# Substitutions in an antibody Fv against a bacterial response regulator

The target was a bacterial two-component system response regulator.

Target sequence: MLARILIVEDHPDSREILRIQIERLGYGVIEARSGEEAIEKALAQNPDLIIMDLRLPGINGIEATVVLKQSSNTSHIPVIAHSASREENCKAEALKAGMVEFLPKPTPPKVFAEVLQRHLGMSTEGQYRRAGGN

Starting heavy chain (HC) and light chain (LC), each numbered sequentially: VH: EVQLVESGGGVVQPGGSLRLSCVASGFTVSDNGMNWVRQAPGKGLEWVAFVLPKYNFKYYAESVRGRFTISRDDSKNTVFLQMDSLRPEDTAIYYCAKLVFVFPGLKLRLYFDHWGQGTLVTVSS VL: QSALTQPASVSGSPGQSITISCTGTTSDVGRDQSVSWYQQHPGKAPKAIIFDDSKRPSGISNRFSGSKFGNTASLTISGLQAEDEADYYCAAQPRLFTWLFGGGTKVTVL

The two are predicted to dock like this:
Amino acid sequence: MLARILIVEDHPDSREILRIQIERLGYGVIEARSGEEAIEKALAQNPDLIIMDLRLPGINGIEATVVLKQSSNTSHIPVIAHSASREENCKAEALKAGMVEFLPKPTPPKVFAEVLQRHLGMSTEGQYRRAGGN
Amino acid sequence: EVQLVESGGGVVQPGGSLRLSCVASGFTVSDNGMNWVRQAPGKGLEWVAFVLPKYNFKYYAESVRGRFTISRDDSKNTVFLQMDSLRPEDTAIYYCAKLVFVFPGLKLRLYFDHWGQGTLVTVSS
Amino acid sequence: QSALTQPASVSGSPGQSITISCTGTTSDVGRDQSVSWYQQHPGKAPKAIIFDDSKRPSGISNRFSGSKFGNTASLTISGLQAEDEADYYCAAQPRLFTWLFGGGTKVTVL
Repeated sequence: MLARILIVEDHPDSREILRIQIERLGYGVIEARSGEEAIEKALAQNPDLIIMDLRLPGINGIEATVVLKQSSNTSHIPVIAHSASREENCKAEALKAGMVEFLPKPTPPKVFAEVLQRHLGMSTEGQYRRAGGN
Repeated sequence: EVQLVESGGGVVQPGGSLRLSCVASGFTVSDNGMNWVRQAPGKGLEWVAFVLPKYNFKYYAESVRGRFTISRDDSKNTVFLQMDSLRPEDTAIYYCAKLVFVFPGLKLRLYFDHWGQGTLVTVSS
Repeated sequence: QSALTQPASVSGSPGQSITISCTGTTSDVGRDQSVSWYQQHPGKAPKAIIFDDSKRPSGISNRFSGSKFGNTASLTISGLQAEDEADYYCAAQPRLFTWLFGGGTKVTVL
């Protein structure tokens, strides 16, 4: 019943803050420190949603998302961009890669809760609202 | 049936430029990883360049970085290799290769599943 | 590192088994990296015969098998046939979206 969220963030302090924030919302947390680790953990642990920092060591968050959309095992998982970037085209690139939302750093906890609820659904009937990553 | 047909090879002097083309059929180039791999006469295979599916993120062998540019034209289902500042050591058959993403045991694995027949580039003075 | 190390040539008689080695480093061939193998007949394009160290693409004979131990991958051809006479290349990834090939091994069927 507990939804599990993969958080992808390379900075230890930022990752800890995000983990605590997501746990306080009642979700389980899987952590990754790089784009490569995010791919491995998404395949292995099948999270219900991914919060993806766009700037990561190795491959970046957009590249990681493109890879995740290549597998039927992970292509259904909604991916939310989480970025400090102020560049206008970053959001457009994230959405083209198949991400479903773009959240700036920082994002207020209430907004985080609303976005997660929207993409995870609330009930068996609500689970079908987000078929195909709308 | 997957096919890759390279063209644009020829003879060029050092410092010159060439543009190679690879026309694909049986799949969409923008949905797949596309690569150039070369083979100097009597030598082995050397990976040259890769472009990520959907996006123009590009990766190059160190030997060609800054001189070669991989690109694609999705409307023509075609991949290109622009080769500038050519050197004699760039003399090779250039193959276009399709990269497949596979997930055996839920791990990402990549390999070249289809290759064209290649186009010869000769750089000599 | 400019290439993975393969023997220059290996030969065998029809019906025998031969093995081709491919040696690299921990960061390319090593435990967590995937090795693929390609067959190339004279004047032809390469063809994938092994991926993920030991798996065969569809249509590849089970006479071809692959294995890996430490920093060395191996391709074994059992029941050697005349059409197996070709060059064989291993490939590894030093990083996720880059590739390094071995120098190639010429297989001769006696």

All structures and changes in binding described here come from computed predictions of each variant's interface, not from measurements.

## 1. LC Q33Y

LC Q33, in CDR-L1, had no consistent contact with the target. Replacing it with tyrosine yielded a binder predicted to grip more firmly than the starting design, and this became the working design. The tyrosine only grazed target E36, too little contact to explain the gain.

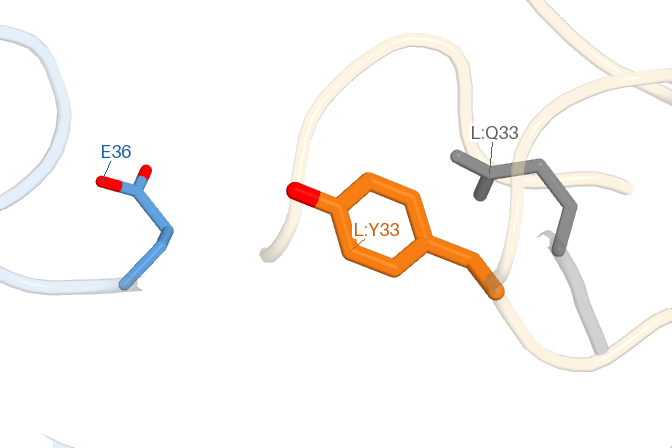
LC Q33Y near target E36, with the old side chain in gray, the new one in orange and the target in blue. In every panel, a dashed line is a polar contact in that particular model; the text counts only contacts that most of the models share.

## 2. HC Y59K

HC Y59, in CDR-H2, formed a hydrogen bond to target E63. The predicted effect of lysine was to leave binding about as it was, so tyrosine stayed. The lysine made a salt bridge with E63, while the binder shifted, gaining some contacts and losing others. One polar partner for the carboxylate seems to have been traded for another of similar value.

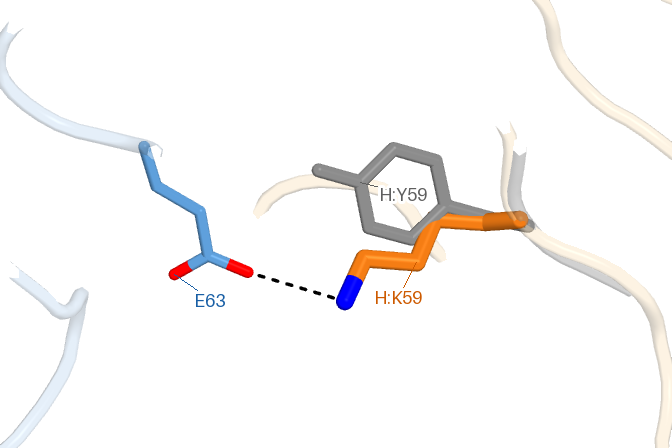
HC Y59K and target E63, with the previous binder superimposed on the new pose.

## 3. HC F103S

HC F103, in CDR-H3, lay against target L43, Q70 and S71. The model suggested that serine left affinity far lower than before, and the substitution was dropped. The variant could not be placed reliably on the target. A small polar side chain probably cannot cover the surface that the ring buried.

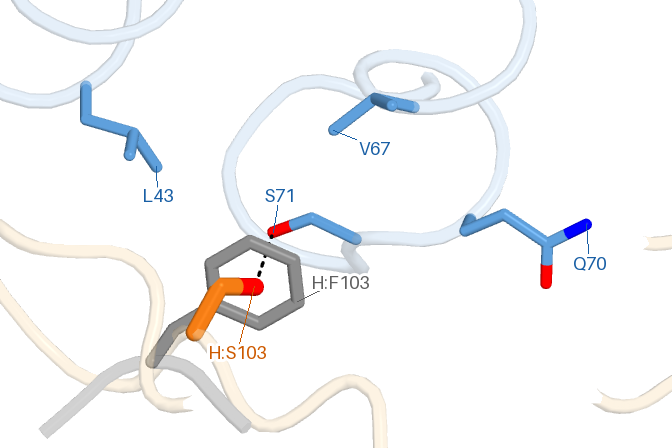
HC F103S with target L43, V67, Q70 and S71.

## 4. HC F103K

Lysine next replaced the same ring beside target L43, Q70 and S71. This left the binder's predicted hold much looser than that of the working design, which kept phenylalanine. No dependable binding arrangement emerged. Lysine is long but lacks a flat face, and its charge would probably be costly to bury near a leucine.

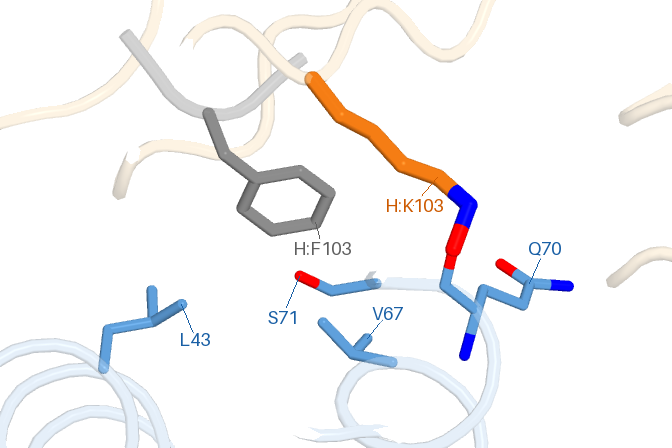
HC F103K with target L43, V67, Q70 and S71.

## 5. LC F97R

This variant put arginine in place of LC F97, a CDR-L3 residue resting on target I59. Predicted binding was greatly diminished, and the substitution was not kept. The complex was too uncertain for new contacts to be read. Isoleucine's side chain offers a charged group no partner, so arginine was probably a poor replacement for a nonpolar ring.

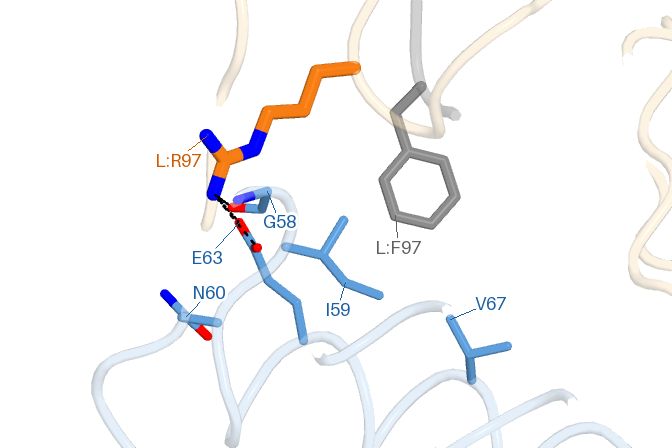
LC F97R with target G58, I59, N60, E63 and V67.

## 6. LC Q93R

LC Q93, also in CDR-L3, made no lasting contact with the target. The arginine variant was expected to bind far less avidly than the working design and was set aside. Its position on the target was unresolved, and direct contacts do not explain the loss. A longer, charged side chain may have disturbed the loop that presents LC L96 and F97.

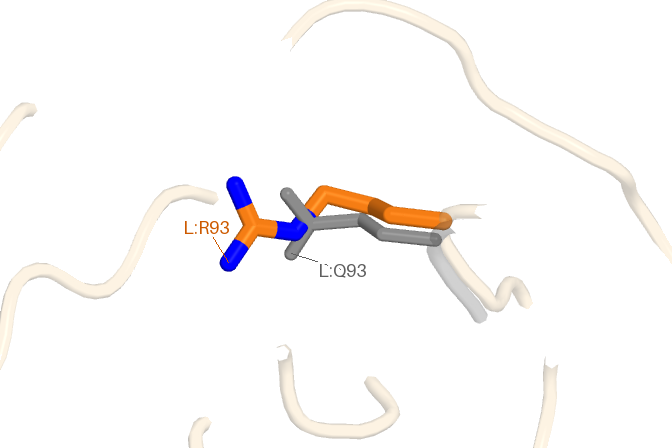
LC Q93R, with no target residue near enough to be drawn.

## 7. HC F57S

HC F57, in CDR-H2, sat against target N60, I62 and E63. Serine yielded a binder with a firmer predicted grip, and the substitution joined LC Q33Y in the working design.

The serine touched target E63 and formed a hydrogen bond to it. Nearby, HC Y55 gained contact with E63 and lost contact with target K96. A small hydroxyl-bearing side chain probably suited this acidic spot better than a phenyl ring, which can shield a carboxylate from water without replacing the lost hydrogen bonds.

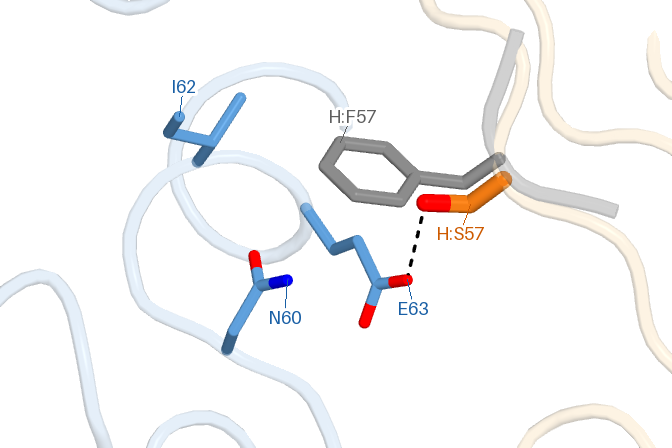
HC F57S with target N60, I62 and E63.

## 8. HC F101I

HC F101, in CDR-H3, covered target V67 and Q70. The effect of isoleucine was to weaken predicted binding sharply, so phenylalanine remained. The model gave no trustworthy placement for the variant. Although both residues are hydrophobic, isoleucine is shorter and branches near the backbone, so it may have failed to span the same stretch of helix.

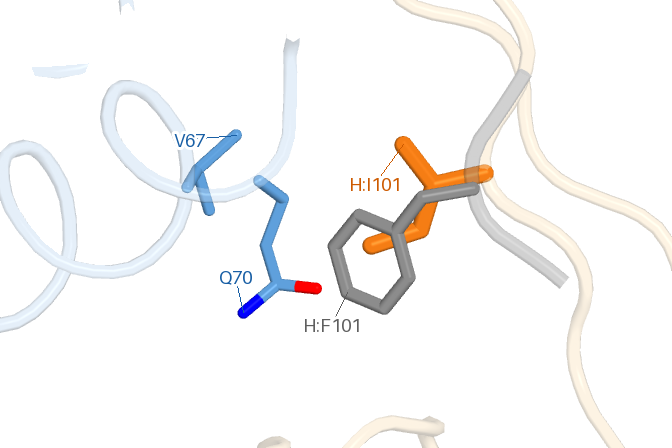
HC F101I with target V67 and Q70.

## 9. HC L106P

HC L106, further along CDR-H3, touched target L43 and N73. According to the model, proline left affinity far lower than before, and it was not carried forward. The proline met target A44 instead, while LC F97 gained contact with target V67 and LC L96 lost target I59. Proline restricts the backbone and lacks an amide hydrogen, so it may have reshaped the loop, with effects reaching the light chain.

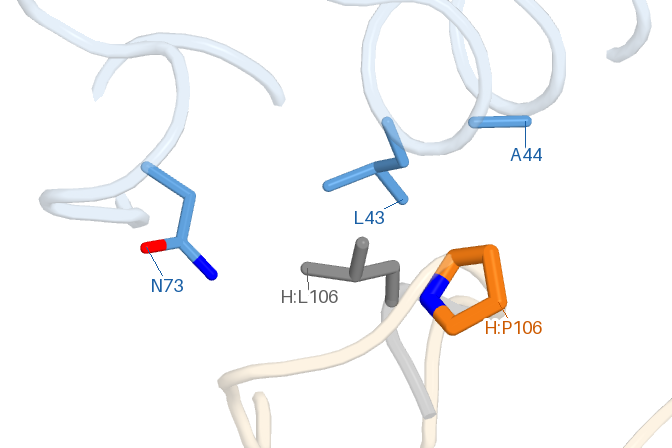
HC L106P with target L43, A44 and N73.

## 10. HC F103L

Leucine replaced HC F103, which still lay against target L43, Q70 and S71. The modelled hold became much looser than that of the working design, and the substitution was rejected. As with serine and lysine, no reliable complex was obtained. Hydrophobicity alone was apparently insufficient, which points to the size and flatness of the ring.

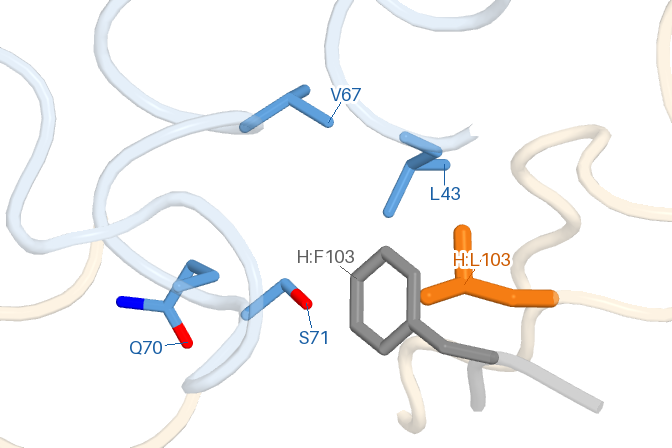
HC F103L with target L43, V67, Q70 and S71.

## 11. HC L52H

Here histidine was examined in place of HC L52, a CDR-H2 residue touching target E63 and V66. Computed binding was severely reduced, so leucine stayed. How the variant would sit on the target remained unclear. Histidine can pair with glutamate in principle, but its rigid, polar ring probably fitted against the valine less well than leucine did.

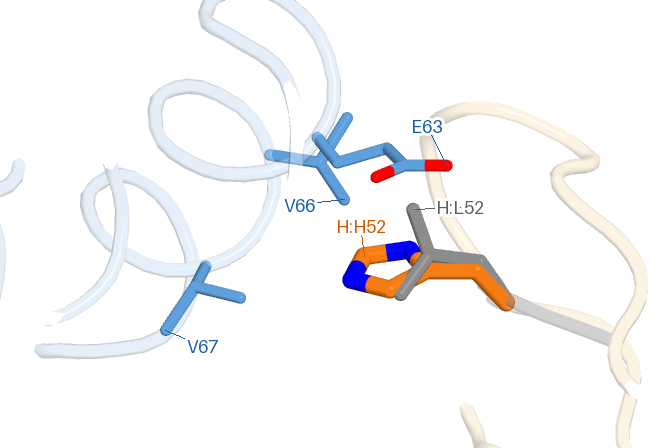
HC L52H with target E63, V66 and V67, the variant superimposed on the earlier design's pose.

## 12. LC L96F

LC L96, in CDR-L3, contacted target E36 and I59. The phenylalanine variant was predicted to bind far less avidly than the working design and was discarded. The model could not position it with any certainty. Since the side chain remained nonpolar, the likelier problem was the ring's bulk or shape.

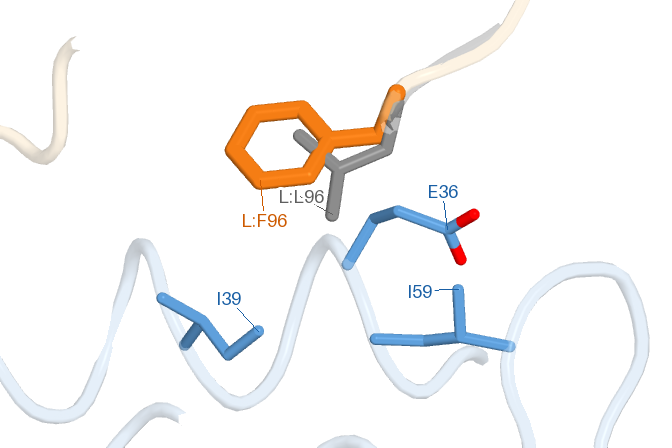
LC L96F with target E36, I39 and I59, the variant superimposed on the earlier design's pose.

## 13. HC Y55V

HC Y55, in CDR-H2, leaned on target I62, E63 and E93. Valine yielded a binder predicted to grip far more firmly, and it entered the working design alongside HC F57S and LC Q33Y.

The valine kept the contact with target I62 and added V66, K96 and A97, while neighbouring HC N56 gained a backbone hydrogen bond to target E93. A compact nonpolar side chain probably nestled between the two helical segments better than tyrosine, letting the loop settle close enough to form that bond.

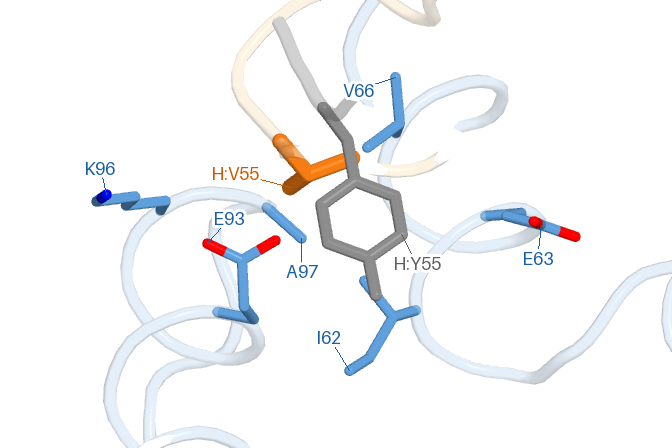
HC Y55V with target I62, E63, V66, E93, K96 and A97.

## 14. HC F103L

Leucine was tried again in the updated working design, where HC F103 touched target L43, V67, Q70 and S71. It left the predicted hold much looser, and phenylalanine was retained. This time the contacts could be read, and leucine reached only S71. That supports the inference that the broad ring was needed to span this patch, even with CDR-H2 improved.

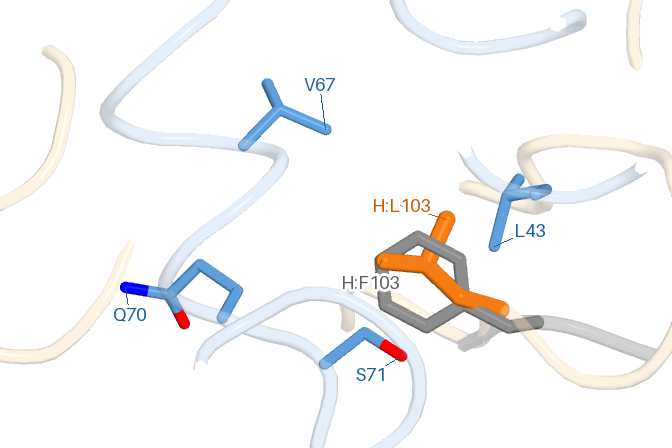
HC F103L with target L43, V67, Q70 and S71.

## 15. LC L96G

Glycine removed the side chain of LC L96, which now rested on target I59. Predicted binding was diminished, so leucine was kept. The glycine had no persistent target contact. Elsewhere, HC L106 gained target A44 and LC F97 gained target E63, while HC Y59 lost its packing against E63. Together with the phenylalanine result, this suggests a site suited to a medium-sized nonpolar side chain.

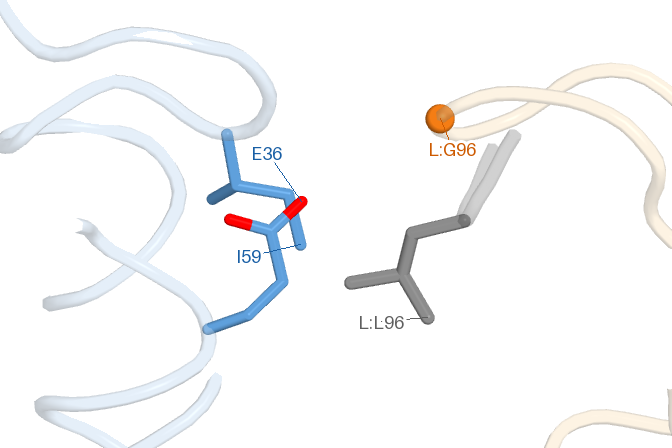
LC L96G with target E36 and I59.

## 16. HC N56Y

HC N56, in CDR-H2, made a backbone hydrogen bond to target E93. The tyrosine variant was expected to bind about as well as the working design, which kept asparagine. The same bond persisted, probably because an interaction made through the backbone depends little on the side chain.

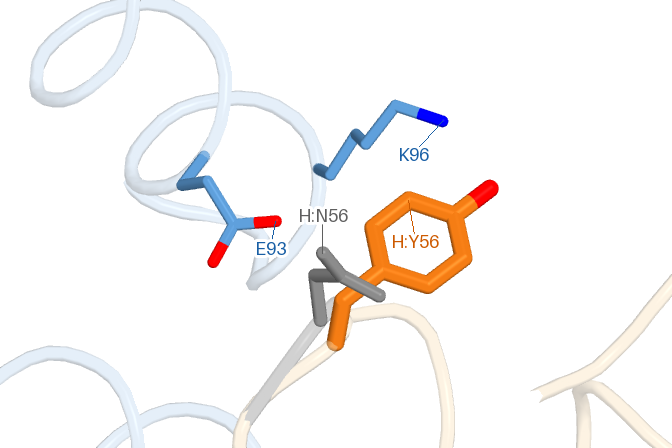
HC N56Y with target E93 and K96.

## 17. LC Y33F

Phenylalanine removed the hydroxyl of LC Y33, the CDR-L1 residue that brushed target E36. The resulting binder was predicted to grip about as firmly as the working design, and tyrosine stayed. The new ring made no consistent target contact. The earlier gain over glutamine may therefore have come from an aromatic ring supporting the binder's own loops, although the contacts do not establish this.

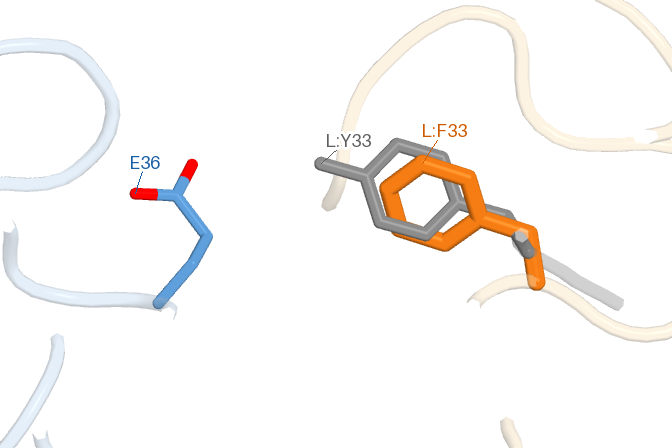
LC Y33F near target E36.

## The final design and what the target wants

The best design overall carried HC Y55V/F57S and LC Q33Y. It was predicted to bind far better than the starting design, and its interface was modelled with confidence.

Final sequences: VH: EVQLVESGGGVVQPGGSLRLSCVASGFTVSDNGMNWVRQAPGKGLEWVAFVLPKVNSKYYAESVRGRFTISRDDSKNTVFLQMDSLRPEDTAIYYCAKLVFVFPGLKLRLYFDHWGQGTLVTVSS VL: QSALTQPASVSGSPGQSITISCTGTTSDVGRDYSVSWYQQHPGKAPKAIIFDDSKRPSGISNRFSGSKFGNTASLTISGLQAEDEADYYCAAQPRLFTWLFGGGTKVTVL

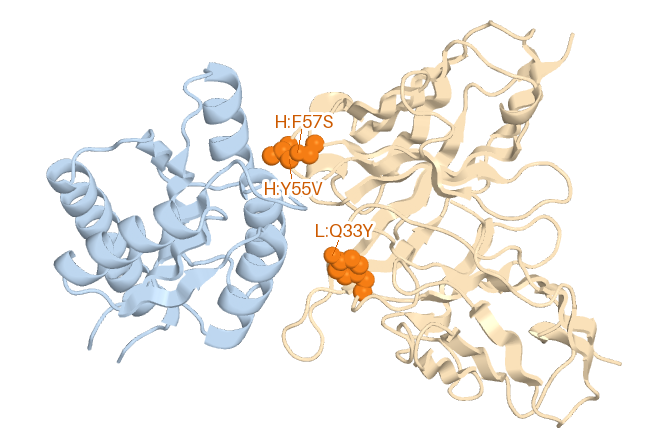
The whole final complex, with the target in pale blue, the binder in pale orange and the side chains that differ from the start as orange spheres.

In CDR-H3, the predictions favored phenylalanine at both HC 101 and HC 103, together covering target L43, V67, Q70 and S71. They preferred leucine to proline at HC 106, beside target N73. HC L108 also touched V67 but was never varied.

In CDR-H2, they favored aliphatic side chains near target V66: leucine at HC 52 and a compact valine at HC 55, which also reached target I62, K96 and A97. Target E63 was best served by polar partners, namely serine at HC 57 and either tyrosine or lysine at HC 59. HC 56 bonded to target E93 through the backbone and accepted asparagine or tyrosine.

On the light chain, the predictions favored nonpolar cover for target I59, from leucine at LC 96 and phenylalanine at LC 97, along with an aromatic residue at LC 33.

They argued against replacing the CDR-H3 contact rings, even with leucine or isoleucine, and against histidine at HC 52, bulky rings at HC 55 or 57, and phenylalanine or glycine at LC 96. Arginine was disfavored both at LC 97 and at LC 93, a position that mattered despite having no lasting contact with the target.